Side-chain changes in a nanobody designed against nucleoside 2-deoxyribosyltransferase

The target was nucleoside 2-deoxyribosyltransferase from a Caldilineaceae bacterium: MPMQNIAICGSMTFIEQMRALCNELEAKGHRVFLPQDDEFDYQMRNAEAQIARKQKYIDDHLTKIRMSDAVLIANYDKHGVAGYIGPNTLMEMAFAYALGKEIWLLHAPGAQACQVEVLGLQPTVLEGFLQHLPNK

The starting nanobody, numbered sequentially like the target, was: QVQLVETGGGLVQPGGSLRLSCTASGFTVSQYRMTWYRQAPGKQRELVAVIFGRFARTNYTDSVRGRFTISRDNTKNMVYLQMNSLKPEDTAVYYCNVGSSDSWGQGTQVTVSS

Folding the sequences together gives this model.
């Protein structure tokens, strides 16, 4: 696979796992965008500040997805759900879909409210291994 | 349960063509990396062609590039390998596979001989 621009999307709960994915992809010669979110500021501010910060987060992530060839969905287990996908991640999958980008789902999504929507966005499931991405 | 069934092999003269089919059940072919491999007697199984992603990106081993075409039909849940300009060196059992599965079908024999 030629060098790709890849945006990693996932809950900030998984930041250490997402950094490991980033390192692995960069070692393969890809350019990687990690999510940037100041969750500390949200926790210290009121709901109005959270909404304003969310708007900036959405715009920043949309910009990263536009610059990317693919999004990698770091959907680790959370809240007792295998392959968890939260509202931010689902929204980013929809952005990638609308912008004609590849959608790579790290794990098959387990039973959850948005499972049908996730699969309907035509992701490619990697079965937990980046080696499933095609080589050049 | 995941199953892959290869068909379409046969005996063909050099320069001829064959189309292999892989019928998949238990998963959706467009959601996984799909690969054709081949194995000649006494040799290791080697990658031939791959199809990946929602835009059906393809790649090929050098010895078949320009002669073989991998494709898929999402409505029939099938993967194909169109083989043109066949050479005796293409003689092998051909297998399709999903992702990194260790589960292999019986394959389909392709024999290129005059």
């Amino acid at each position: 696979m030629p060098m790709q621009n890849i945006a990693i999307c996932g809950s900030m709960t998984f930041i250490e796992q997402m950094r490991a994915l980033c390192n692995e992809l960069e070692a393969k010669g890809h350019r990687v965008f990690l999510p940037q979110d100041d969750e500390f500021d949200y926790q210290m501010r009121n709901a109005e500040a959270q909404i304003a910060r969310k708007q900036k987060y959405i715009d920043d992530h949309l910009t990263k997805i536009r610059m990317s060839d693919a999004v990698l969905i770091a959907n680790y287990d959370k809240h007792g759900v295998a392959g968890y996908i939260g509202p931010n991640t689902l929204m980013e999958m929809a952005f990638a879909y609308a912008l004609g980008k590849e959608i790579w789902l790290l794990h098959a999504p387990g039973a959850q409210a948005c499972q049908v929507e996730v699969l309907g966005l035509q992701p490619t499931v990697l079965e937990g291994f980046l080696q499933h991405l095609p080589n050049k | 349960q995941v199953q892959l069934v290869e068909t379409g092999g046969g005996l063909v003269q050099p320069g001829g063509s064959l189309r292999l089919s892989c019928t998949a059940s238990g998963f959706t072919v467009s959601q996984y990396r799909m690969t054709w491999y081949r194995q000649a007697p006494g040799k290791q199984r080697e990658l031939v062609a791959v199809i990946f992603g929602r835009f059906a990106r393809t790649n090929y081993t050098d010895s078949v590039r320009g002669r073989f075409t991998i494709s898929r039909d999402n409505t029939k849940n099938m993967v194909y390998l169109q083989m043109n300009s066949l050479k005796p060196e293409d003689t092998a059992v051909y297998y399709c596979n999903v992702g990194s599965s260790d589960s292999w079908g019986q394959g389909t024999q392709v024999t290129v001989s005059s």

All structures and binding outcomes described here were computed predictions, not measurements.

The first variant combined F55D in CDR2 with G99N in CDR3. F55 had packed against target G100, K101 and E102, while G99 only grazed target H132. The pair was predicted to be deleterious, and no reliable pose emerged. Replacing a ring with a carboxylate beside E102 may have been unfavorable, though G99N could also have contributed.

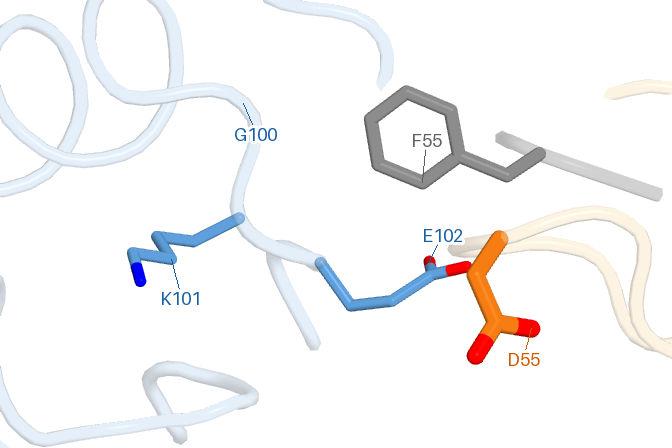
F55D near target G100, K101 and E102, with the old side chain gray, the new one orange and target residues blue. Each close-up shows one of several predicted models, with close polar atoms joined by dashes; the description keeps to bonds found in a majority of the models.

Y32H changed a CDR1 tyrosine that lay against target V125 and E127. Predicted binding was weaker, and the nanobody could not be placed with confidence. The smaller, more polar ring probably covered this patch less well.

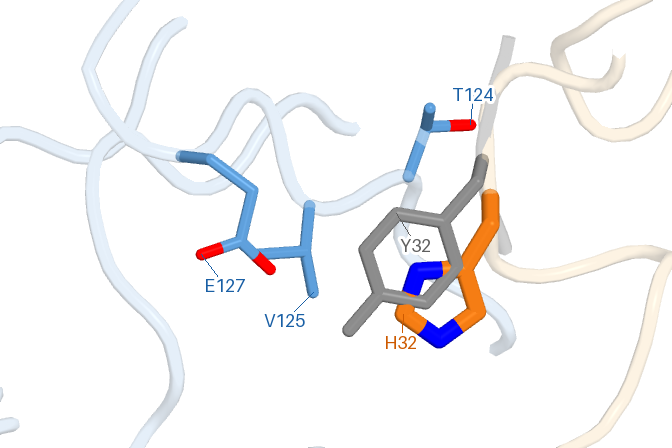
Y32H with target T124, V125 and E127.

Q31L in CDR1 was paired with R57A in CDR2. Q31 had formed a backbone hydrogen bond with target V125, and R57 had brushed target Q4. This variant was superior by the score and became the running best. L31 kept the bond and added packing on target Q122 and P123, while A57 made no lasting contact. Leucine plausibly suited the nonpolar proline ring, but neither change was tested alone.

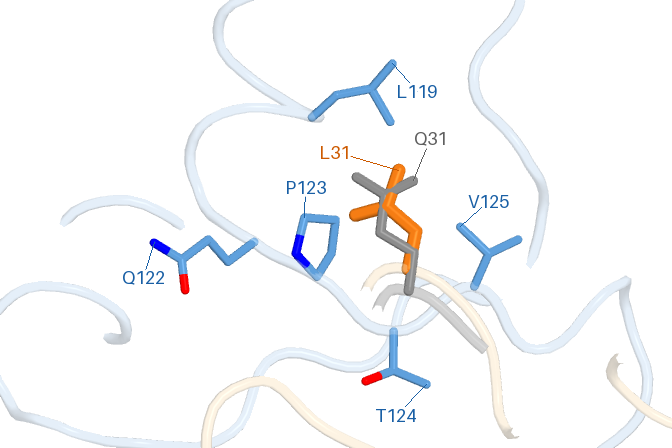
Q31L with target L119, Q122, P123 and V125.

S100R lengthened a CDR3 residue that rested on target H132. The change was predicted to be neutral and was not kept. Arginine reached target F129 as well as H132, evidently for no net gain.

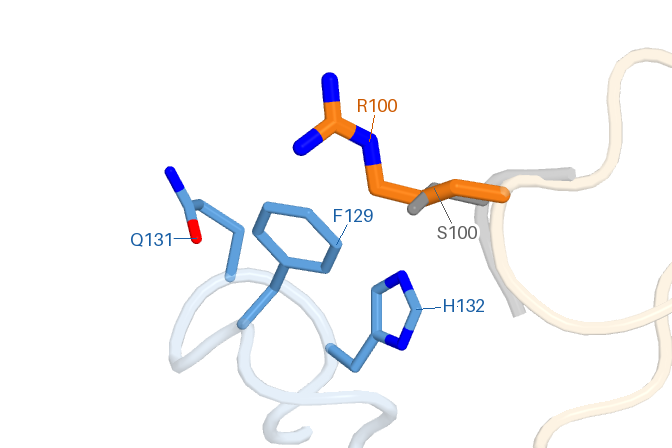
S100R with target F129, Q131 and H132.

F52I replaced a CDR2 ring that, in the running best, packed only on target P134. The variant was predicted to bind much more tightly and was carried forward. I52 met target W104, T124 and P134, and binder S100 gained contact with target F129. The compact, branched side chain apparently fitted this largely nonpolar site better than the ring.

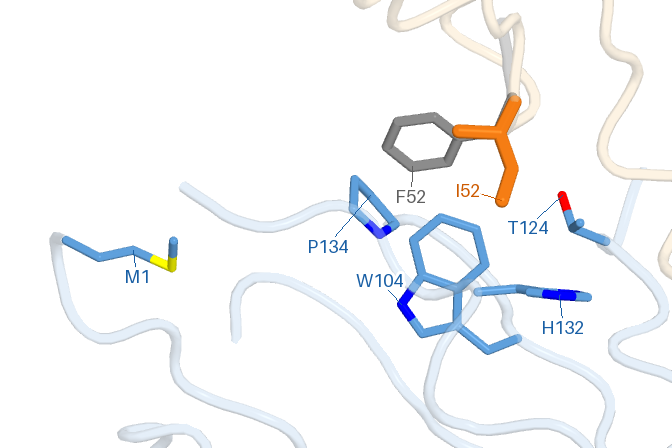
F52I with target W104, T124 and P134.

R33S shortened a CDR1 residue that leaned on target H132. It was predicted to be damaging. Serine kept that contact and added a hydrogen bond, while binder V50 and I52 also reached H132 and A57 reached target P134. However, binder L31 lost target Q122 and Y32 lost target E127, which suggests that the gains came at the expense of CDR1 packing.

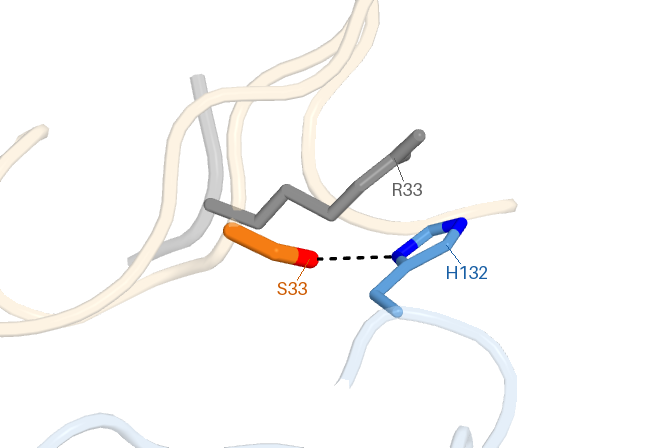
R33S with target H132.

The next variant carried S30T in CDR1 and S100T in CDR3. S30 had skimmed target P123, while S100 packed on target F129 and hydrogen-bonded through its backbone to target E127. The pair was predicted to be beneficial and became the running best. T30 remained marginal, whereas T100 kept the serine's contacts and added packing and another hydrogen bond on E127. Threonine offers both a hydroxyl and a methyl group, making T100 the likelier contributor, although its effect was not isolated.

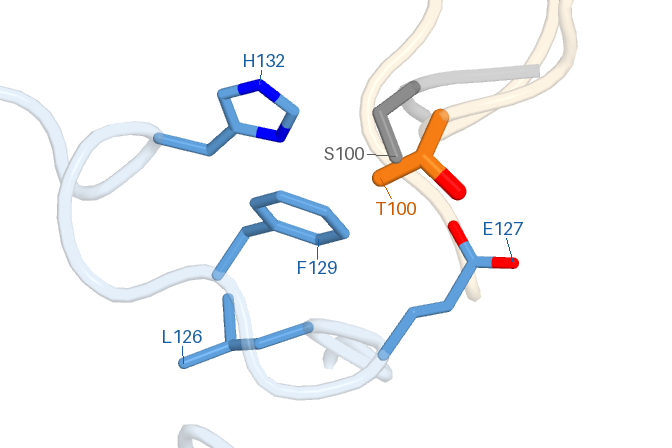
S100T with target L126, E127, F129 and H132.

I52T was combined with G99T. I52 had sat against target W104, T124 and P134, and G99 had lightly touched target E127 and H132. Predicted binding was much weaker. Neither threonine made more than glancing contact. Binder R33 left H132, and the backbone bonds from F55 to target E102 and from T100 to E127 disappeared. A smaller, polar residue at 52 probably loosened the fit, though G99T may have shared the blame.

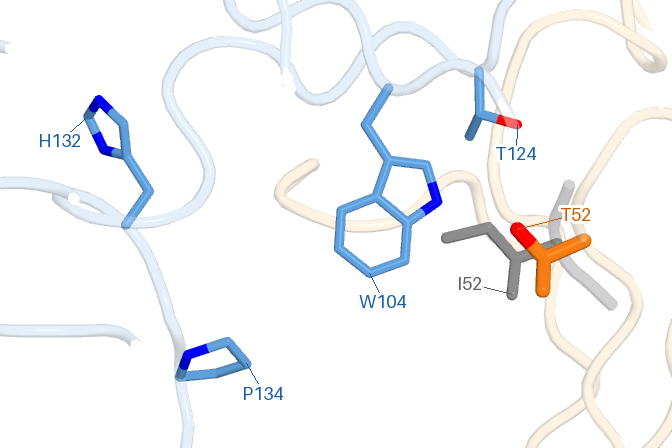
I52T with target W104, T124 and P134.

Y32M came together with R54H in CDR2. Y32 had covered target V125 and E127. R54 had hydrogen-bonded to the backbone of target Y97 and K101, packed on Y97 and Q122, and bonded through its own backbone to E102. The variant was far inferior by the score and gave no dependable pose. Histidine presumably lacked arginine's reach, and methionine lacked tyrosine's flat face, but their effects could not be separated.

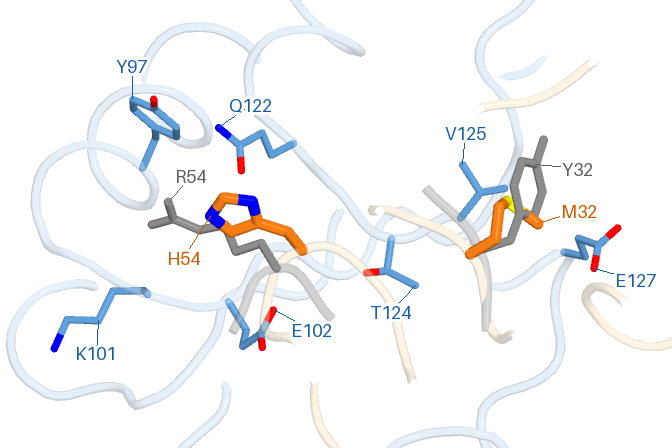
R54H and Y32M with target Y97, K101, E102, Q122, V125 and E127.

Another variant joined G53R to R54H in CDR2. The backbone of G53 had hydrogen-bonded to target T124, and R54 had engaged target Y97, K101, E102 and Q122. The combination was predicted to be strongly deleterious, with no credible pose. Moving the arginine one place along did not preserve its role, perhaps because position 53 had little room.

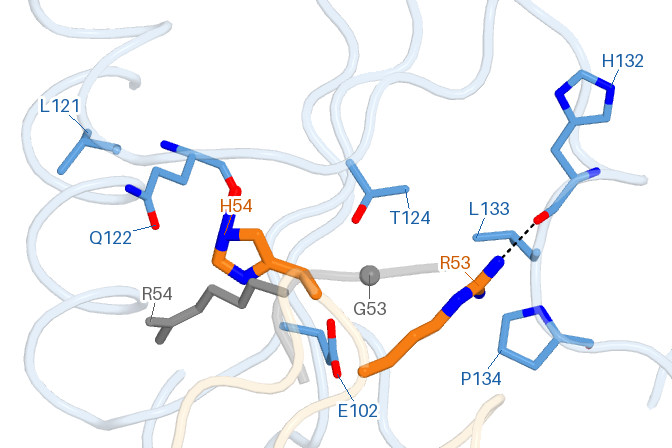
R54H and G53R with target E102, L121, Q122 and T124.

T100E put an acid where threonine had bonded to target E127 and packed on E127 and F129. It was predicted to be tolerated, without advantage, so T100 stayed. Glutamate gave up E127 but kept F129, and it both packed on and hydrogen-bonded to target H132. The new partner seemingly compensated for the old.

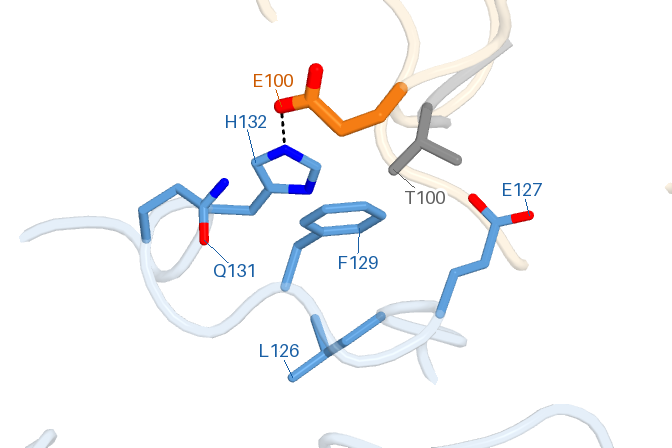
T100E with target E127, F129 and H132.

R33Y and I52T altered the residues lying on target H132 and on target W104, T124 and P134, respectively. This variant was predicted to bind much more weakly. Y33 packed on and hydrogen-bonded to H132, but T52 retained only P134. Binder L31 traded packing on target Q122 and P123 for V125, and T30 gained a backbone bond to T124. Lost packing at 52 was again a plausible cause, though R33Y was not tested alone.

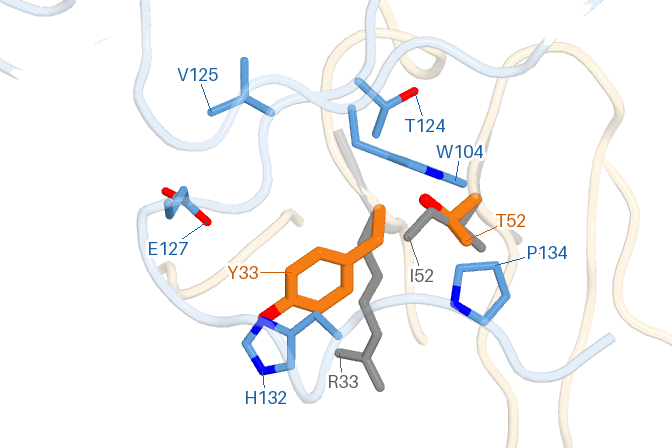
I52T and R33Y with target W104, T124, H132 and P134.

Y32T and T100K changed two neighbors of target E127, of which Y32 also touched target V125 and T100 target F129. The pair was predicted to be highly damaging, and the pose was uncertain. Since position 100 had accepted long, charged residues, loss of the tyrosine was the likelier cause.

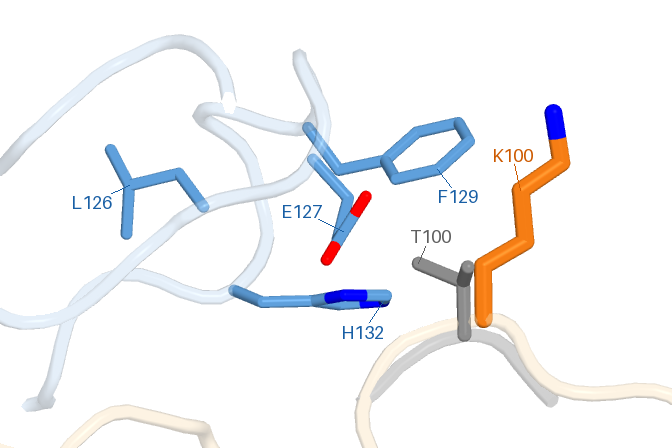
T100K with target L126, E127, F129 and H132.

L31Y was tried with I52L. L31 had by then packed on target L119, Q122 and P123, and I52 on target W104, T124 and P134. Predicted binding was far weaker, and the nanobody shifted. Y31 hydrogen-bonded to the L119 backbone and reached target L133, but L52 kept only W104. Binder Y32 and V98 gained target F129, while Y32 lost its packing on target E127, T100 its backbone bond to E127, and R33 its contact with target H132. Either the bulkier ring or leucine's different branching could have displaced the loops.

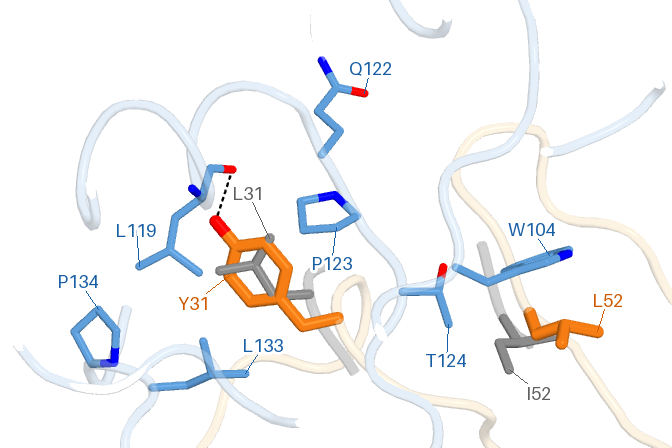
L31Y and I52L with target W104, L119, Q122, P123, T124 and P134.

G53L added a side chain to the glycine whose backbone bonded to target T124. The change was predicted to be severely deleterious and left no convincing pose. Together with the G53R variant, this suggested that the loop needed glycine's small size or conformational freedom.

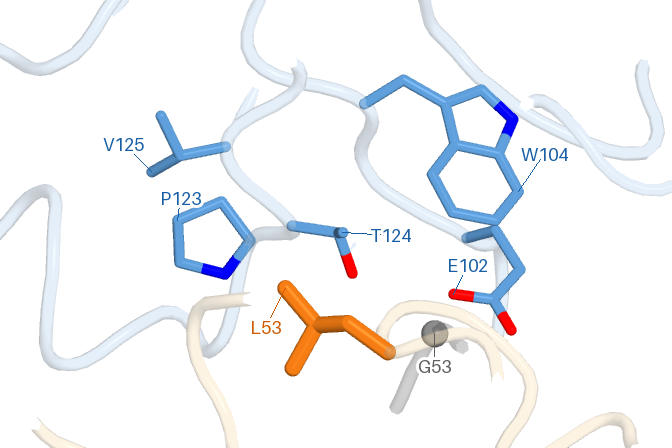
G53L with target E102, W104, P123 and T124.

R54Y was coupled with T100S. R54 had reached target Y97, K101, E102 and Q122, and T100 target E127 and F129. By the score this variant was much inferior, and its placement was unreliable. Serine at 100 had supported a pose earlier, so the likelier problem was that tyrosine could not reproduce arginine's hydrogen bonding to the target backbone.

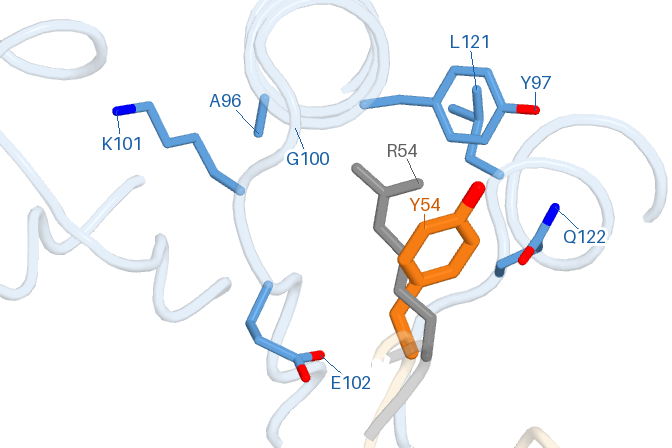
R54Y with target Y97, K101, E102 and Q122.

I52V and T100S each removed one carbon, from residues touching target W104, T124 and P134 and target E127 and F129, respectively. The variant was predicted to bind more weakly. V52 held only P134, and S100 hydrogen-bonded to target H132 instead of E127. Both lost packing, so either may have mattered.

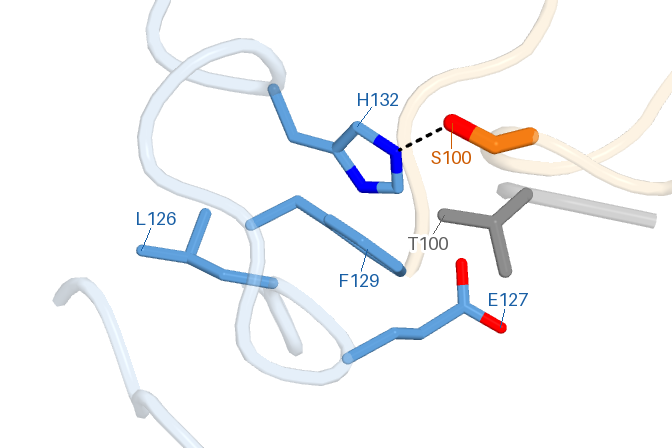
T100S with target E127, F129 and H132.

Y32R and R54Q replaced the ring on target V125 and E127 and the arginine bonded to the backbone of target Y97 and K101. Predicted binding was much weaker, with no trustworthy pose. Glutamine was probably too short, and any attraction between R32 and E127 did not rescue the pair.

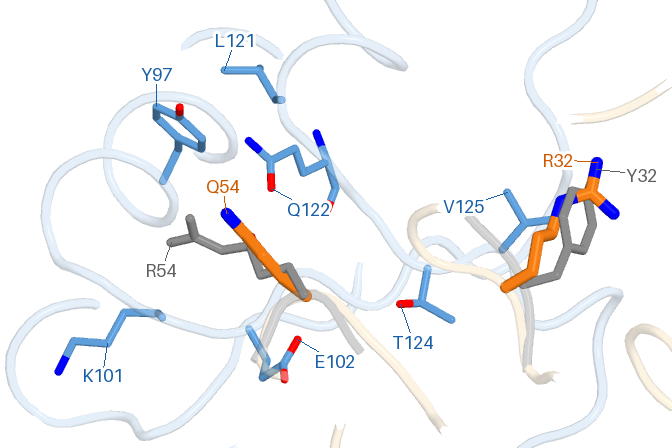
R54Q and Y32R with target Y97, K101, E102, Q122 and V125.

The best design overall carried S30T, Q31L, F52I, R57A and S100T. It was predicted to bind much more tightly than the starting nanobody, although its modelled interface was only moderately confident. Its sequence was: QVQLVETGGGLVQPGGSLRLSCTASGFTVTLYRMTWYRQAPGKQRELVAVIIGRFAATNYTDSVRGRFTISRDNTKNMVYLQMNSLKPEDTAVYYCNVGTSDSWGQGTQVTVSS

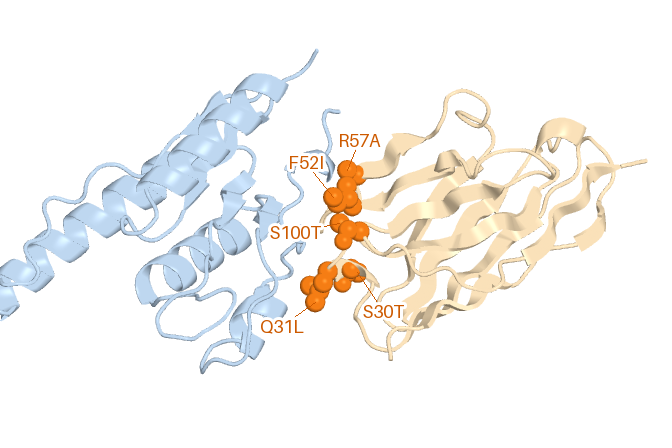
The final complex, with the target pale blue, the binder pale orange and side chains differing from the start as orange spheres.

Against this target, the predictions favored a binder whose CDR2 placed isoleucine at 52 on target W104, T124 and P134, kept glycine at 53 beside target T124, and extended arginine at 54 to the backbone of target Y97 and K101. They also favored keeping F55 against target G100 to E102. In CDR1 they favored leucine at 31 on target L119, Q122 and P123, tyrosine at 32 on target V125 and E127, and arginine at 33 on target H132. CDR3 position 100 was more permissive, with threonine or glutamate serving about equally beside target F129.

The predictions argued against bulk at binder position 53, against smaller, polar or differently shaped residues at 52, and against replacing Y32, R33 or R54, although much of that evidence came from paired changes. A new hydrogen bond was not enough when the surrounding packing was lost.